Client: The target is an antirestriction protein from Gammaproteobacteria: MMNNAAQIETAVTANQIPTTSRINALPRHFGRHMMAVETVVFAYMRELVEAYQGGYWEFYDLSNGGFYMAPTGTQELRVSVSGNYFDGDMSPDAAGIVACLFAYGYLANSTGAAALSRHFHWLRDYALDHPEAGKILAAID

The starting nanobody, numbered sequentially along its chain, is: QLQLVESGGGLVQAGGSMRLSCAASRNLDLFILGWHRQAPGKQRELVAKILAIIAKYADSVKGRFTISRDNTKNTVYLQMNSLKVEDTAVYYCAAYELLDEEEYWGQGTQVTVSS

Here is the predicted structure of the unmutated complex.
């Protein structure tokens, strides 16, 4: 049997991108699609959260190559996805993941860009082990 | 160059139901789709909208109206139940393309709710 250290799967981790590096995050991950990603993520957030009022968002690199962004804060947001029969509270971090998953799926379909499909799968893999995985997966079903 | 045509309006008794249809000239997958209404002397208001599977409603119609779509028929629907006289208006189908910010509107269909 091969060395099992090479076969041990490490959990996907999220690393917050420092403020000094934020300007390069979207271009690095999405290139020419960077403005579309930002636009569609915010459009989905406004539709997912009834009382969403905006605010500051943090950016995260994932250890598998993925990326997501999410609002700051600890106050839960009410998220509603009528087509999946989901209506529940989740952290701003989880809500951001849901918004990004919807946005990446929308853009993969609309642009055909493989990068958006890769980002969808990378983020979904992270979400499977997230503390709020059950809510995230139910919202995006 | 998206064309939208509403149908299904008419006269209905208070407490009744009615379904509006909006036929589109091409595929609707990449649009926010919506229904708006305008009563005489009032401004046009959003009634319902849908982005993918996420629907939102005006407070005045929550629980009574349902927006849905059938992409195989390029059609969006508004099911209106428990109709009130206050729902009387011209109803307009709308489509909004997120990336190009283009808006498309139908010509409207009259809904009249009698007491």

Consultant: Every structure and every verdict on binding here comes from prediction, not measurement.

Client: Does the binder's L98→W/L99→I compromise binding relative to the start?

Consultant: Yes, predicted binding falls. Neither version of CDR3 yields a reliable pose, so contacts cannot say why.

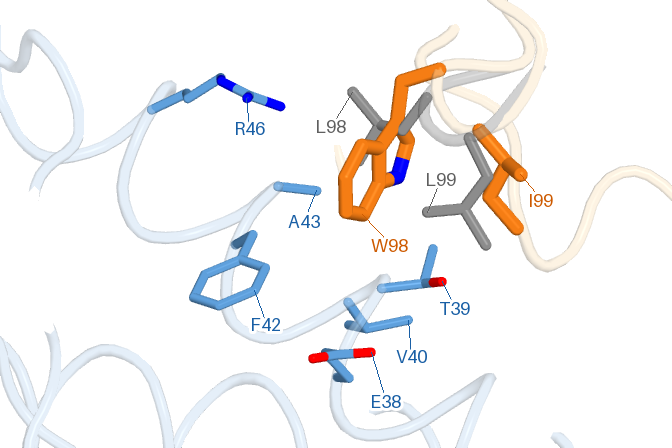
L98→W/L99→I near target T39 and A43, with the old binder laid onto the new pose, old side chains gray, new ones orange and target residues blue. Throughout, dashed lines are the polar contacts of just the one model drawn; some don't hold up in repeat predictions, and the text doesn't count them.

Client: Is K49→H/L99→M/E103→Y an improvement or a regression?

Consultant: A predicted improvement, and it becomes the parent. A defined pose appears: H49 in CDR2 hydrogen-bonds to target E47, while M99 in CDR3 lays its flexible, nonpolar chain against target A36 and T39. Binder Y103 makes no consistent contact. No mutation can be credited alone.

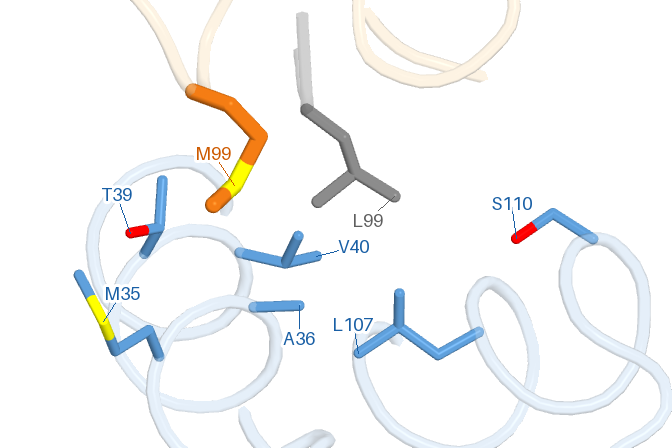
L99→M near target M35, A36 and T39.

Client: Would I54→V help or hurt the interaction?

Consultant: Hurt, by prediction. In CDR2, I54 rests against target Y44, E47 and L48. Valine is one carbon smaller and the pose becomes uncertain, so this parent may need that extra packing.

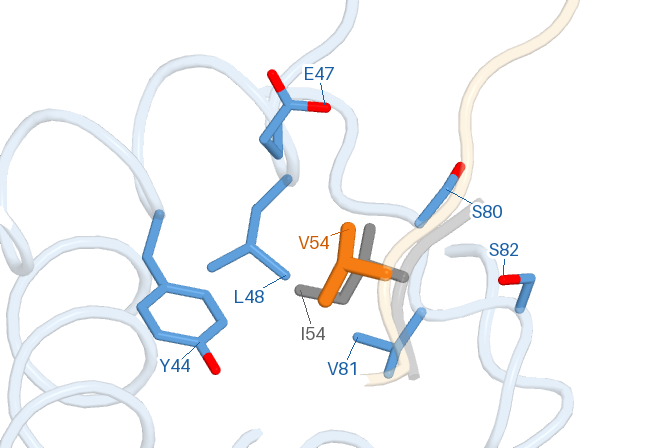
I54→V near target Y44, E47 and L48.

Client: What does D29→I/A52→M/K56→N do to affinity?

Consultant: Predicted affinity drops sharply, with no dependable pose. In the parent, D29 in CDR1 grazes target Y106 and S110, A52 sits against target Y44 and Y106, and K56 hydrogen-bonds to the target's R46 backbone. Methionine may crowd the tyrosines, and asparagine may lack lysine's reach.

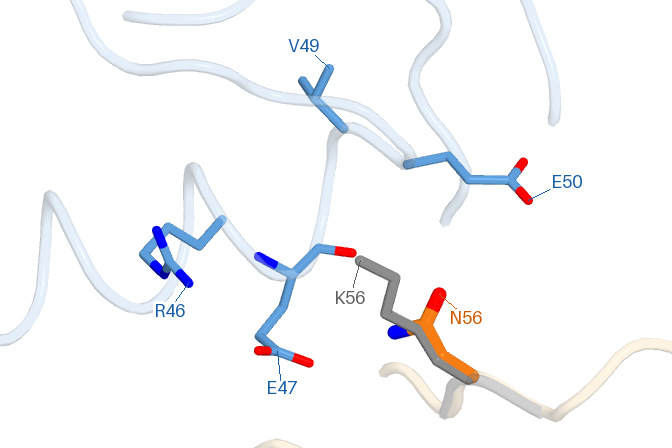
K56→N laid onto the parent's pose, near target R46 and E47.

Client: Does L30→D/L98→I make it bind better?

Consultant: No, it is predicted to bind far worse. The parent's L30 meets target Y106 through packing and a backbone hydrogen bond, and L98 covers target A43. The candidate has no clear placement; a charge beside the ring or altered branching in CDR3 could be responsible.

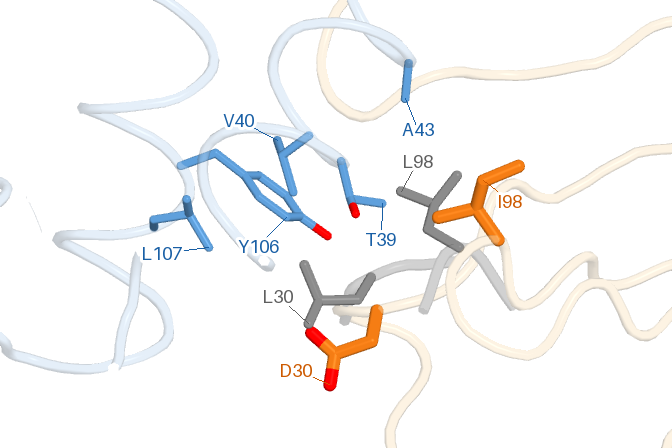
L30→D/L98→I laid onto the parent's pose, near target A43 and Y106.

Client: Does D29→T/F31→Y compromise binding?

Consultant: Yes, modelled binding weakens and the pose becomes unreliable. Both original CDR1 residues only brush target Y106, with D29 also near target S110, so the contacts explain little.

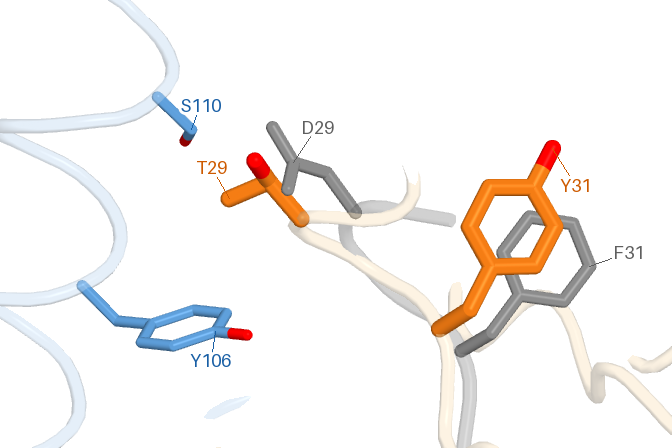
D29→T/F31→Y near target Y106 and S110.

Client: Is H49→N/L98→Q an improvement or a regression?

Consultant: A large predicted regression. No settled pose replaces H49's bond to target E47 and L98's packing on target A43. Polar glutamine may suit that alanine poorly, though its effect isn't isolated.

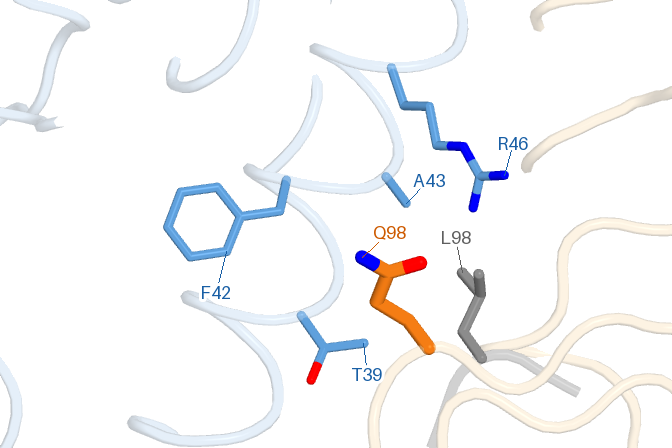
L98→Q near target T39, F42 and A43.

Client: Would H49→N/A52→I/K56→N help or hurt?

Consultant: Hurt badly, the prediction says, leaving no trustworthy pose. The parent's H49 and K56 both lean on target E47. Losing a positive charge beside that glutamate may matter, as may adding bulk where A52 meets the target's tyrosines.

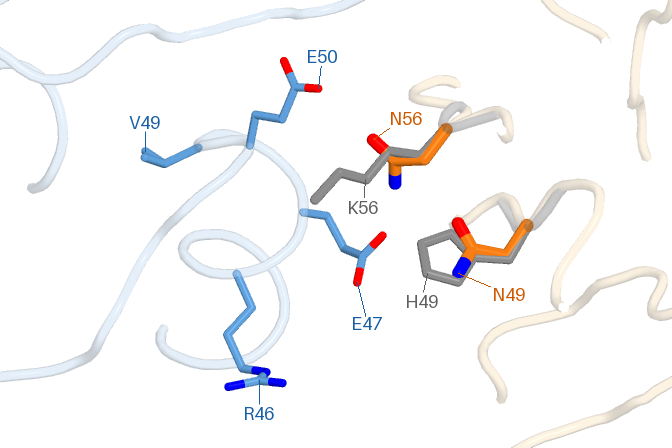
H49→N/K56→N laid onto the parent's pose, near target R46 and E47.

Client: How does L51→Y affect affinity?

Consultant: Computed affinity decreases greatly. L51 in CDR2 nestles against target A43, Y44 and E47. Tyrosine gives no convincing pose, suggesting that its larger, rigid ring doesn't fit there.

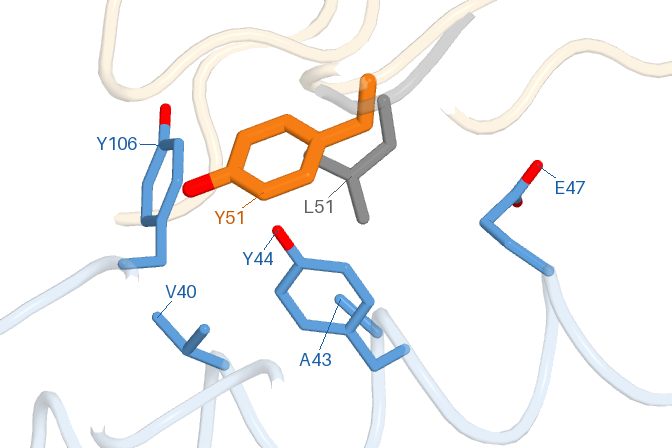
L51→Y laid onto the parent's pose, near target A43, Y44 and E47.

Client: Does A52→G make it bind better?

Consultant: Yes, predicted binding goes up, making this the parent. Glycine only skims target Y44 and Y106, where alanine packed. Meanwhile, L51's backbone gains a hydrogen bond to target Y44, K56 gains one to the target's E47 backbone, and D29 settles against target S110. Binder I53 loses its contacts with target V81, S82 and G83. Removing the methyl plausibly lets CDR2 reseat itself.

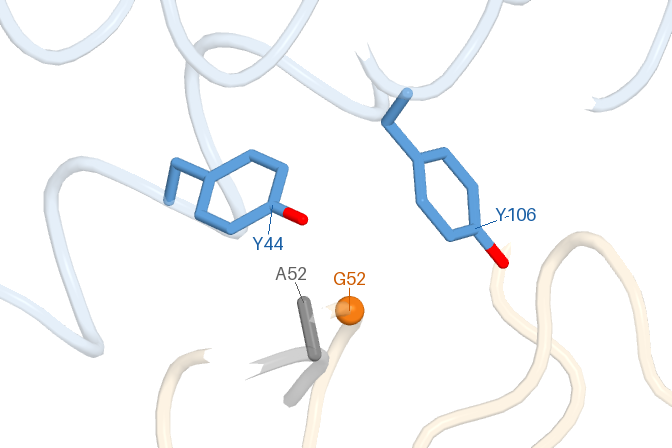
A52→G near target Y44 and Y106.

Client: Does D29→N/L30→G/I54→V compromise binding?

Consultant: Yes, it is expected to. N29 still meets target S110, and V54 keeps target Y44, L48 and F102 while adding E47. K56's hydrogen bond moves from the target's E47 backbone to R46's. G30 keeps the backbone bond to target Y106 but loses leucine's packing, a possible cause.

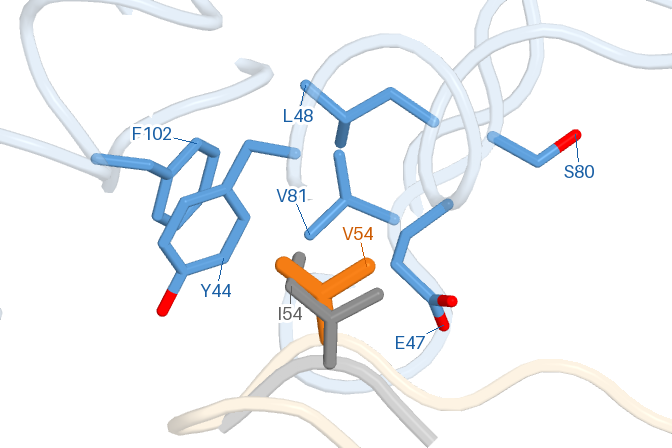
I54→V near target Y44, L48 and F102.

Client: Is L30→M an improvement or a regression?

Consultant: Neither; it is predicted to perform on par, so the parent stays. Methionine keeps the backbone bond to target Y106 but packs against target V40 and L107 instead, while L51 loses its bond to target Y44. Gains and losses may cancel.

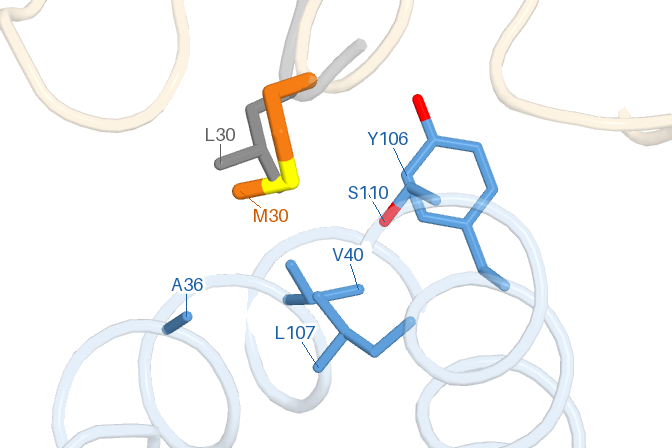
L30→M near target V40, Y106 and L107.

Client: Would D29→N/H49→K/A55→P help or hurt?

Consultant: Hurt considerably, by prediction. In the parent, D29 touches target S110, H49 bonds to target E47, and A55's backbone bonds to target S82. The candidate cannot be placed reliably. Proline may distort CDR2, or lysine may fit poorly despite its complementary charge.

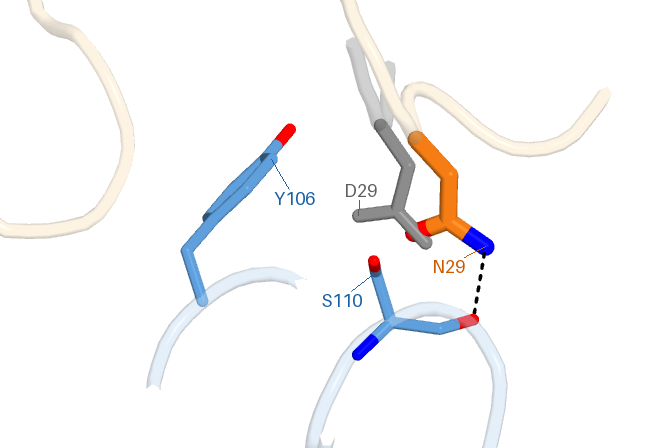
D29→N near target Y106 and S110.

Client: What is the effect of H49→K/M99→N on affinity?

Consultant: Expected affinity falls steeply, with no clear pose. Short, polar asparagine probably cannot replace M99 across target M35, A36 and T39. But lysine again replaces the histidine beside target E47, so either mutation could be the cause.

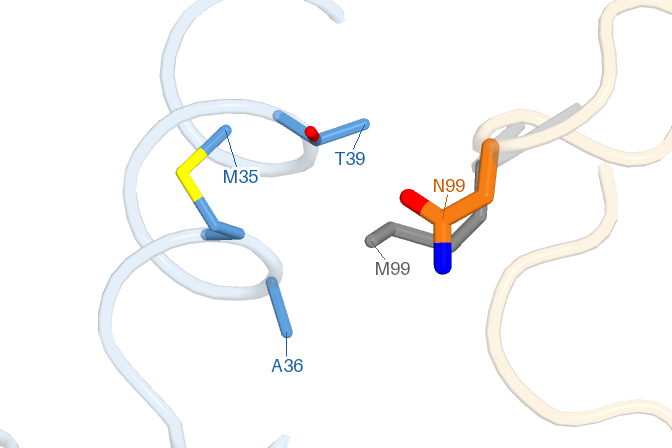
M99→N near target M35, A36 and T39.

Client: Does I53→T/I54→V make it bind better?

Consultant: Yes, modelled binding rises, and this becomes the parent. I53's packing on target F102 gives way to T53's light touch on target Y44 and F102, while V54 retains target Y44, L48 and F102. These contacts don't explain the gain. Valine hurt in an earlier parent, so its neighbors may matter.

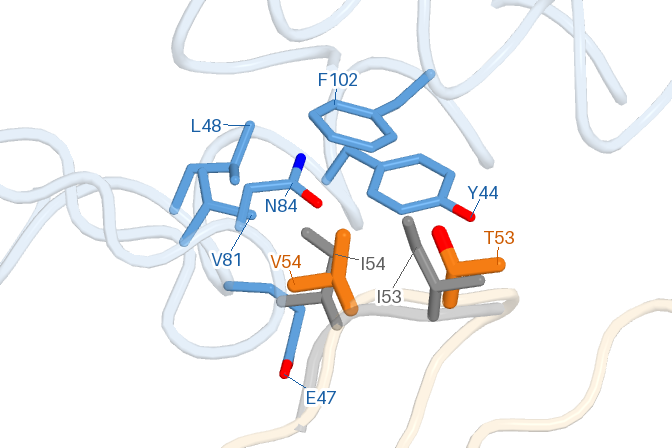
I53→T/I54→V near target Y44, L48 and F102.

Client: Does L98→D compromise binding?

Consultant: Yes, severely in the prediction. Leucine covers target A43, whereas aspartate leaves no dependable pose. Burying a charge against a methyl group is probably too costly.

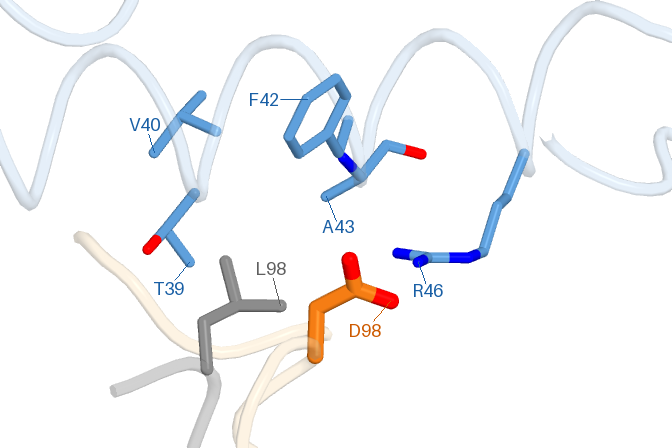
L98→D laid onto the parent's pose, near target T39 and A43.

Client: Is F31→L/H49→N an improvement or a regression?

Consultant: A predicted improvement, and both mutations are kept. L31 grazes target Y106 as phenylalanine did, while N49 only brushes target E47, without histidine's hydrogen bond. Binder D29 and V54 also lose their packing on target S110 and L48, respectively. The contacts don't account for the gain, but that hydrogen bond appears dispensable here.

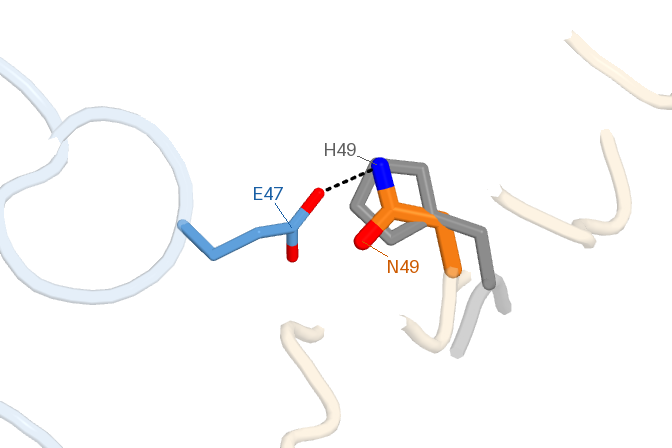
H49→N near target E47.

Client: Which design is best overall?

Consultant: That last candidate, predicted to bind far better than the start and with a confidently modelled interface. It carries F31→L/K49→N/A52→G/I53→T/I54→V/L99→M/E103→Y: QLQLVESGGGLVQAGGSMRLSCAASRNLDLLILGWHRQAPGKQRELVANILGTVAKYADSVKGRFTISRDNTKNTVYLQMNSLKVEDTAVYYCAAYELMDEEYYWGQGTQVTVSS

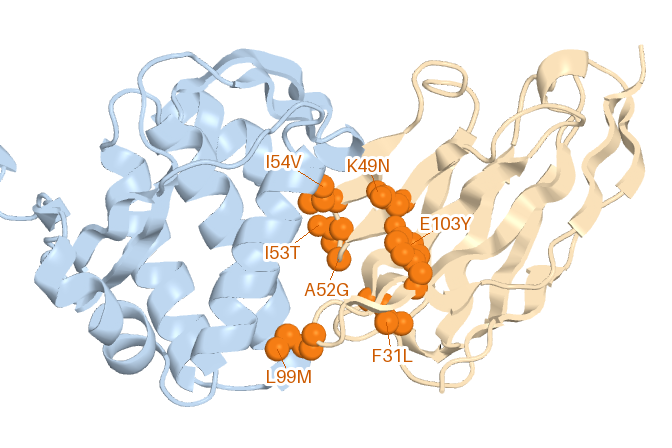
The final complex, with the target pale blue, the binder pale orange and side chains that differ from the start as orange spheres.

Client: What does this target want from a binder?

Consultant: The predictions favor medium-sized nonpolar side chains against its helices. Binder L51 covers target A43, Y44 and Y106; V54 meets target Y44 and F102; L98 sits on target A43; and M99 spans target M35, A36 and T39. The backbones of binder L30 and L51 hydrogen-bond to target Y106 and Y44, while binder K56 and Y57 rest against target E47 and S82, respectively.

On the binder, they also favor glycine at 52 and accept leucine or methionine at 30. They argue most clearly against tyrosine at 51 and aspartate at 98. Lysine at 49, bulk at 52, proline at 55, asparagine at 56 or 99, and glycine or aspartate at 30 also look unfavorable, though that evidence comes only from combined mutations.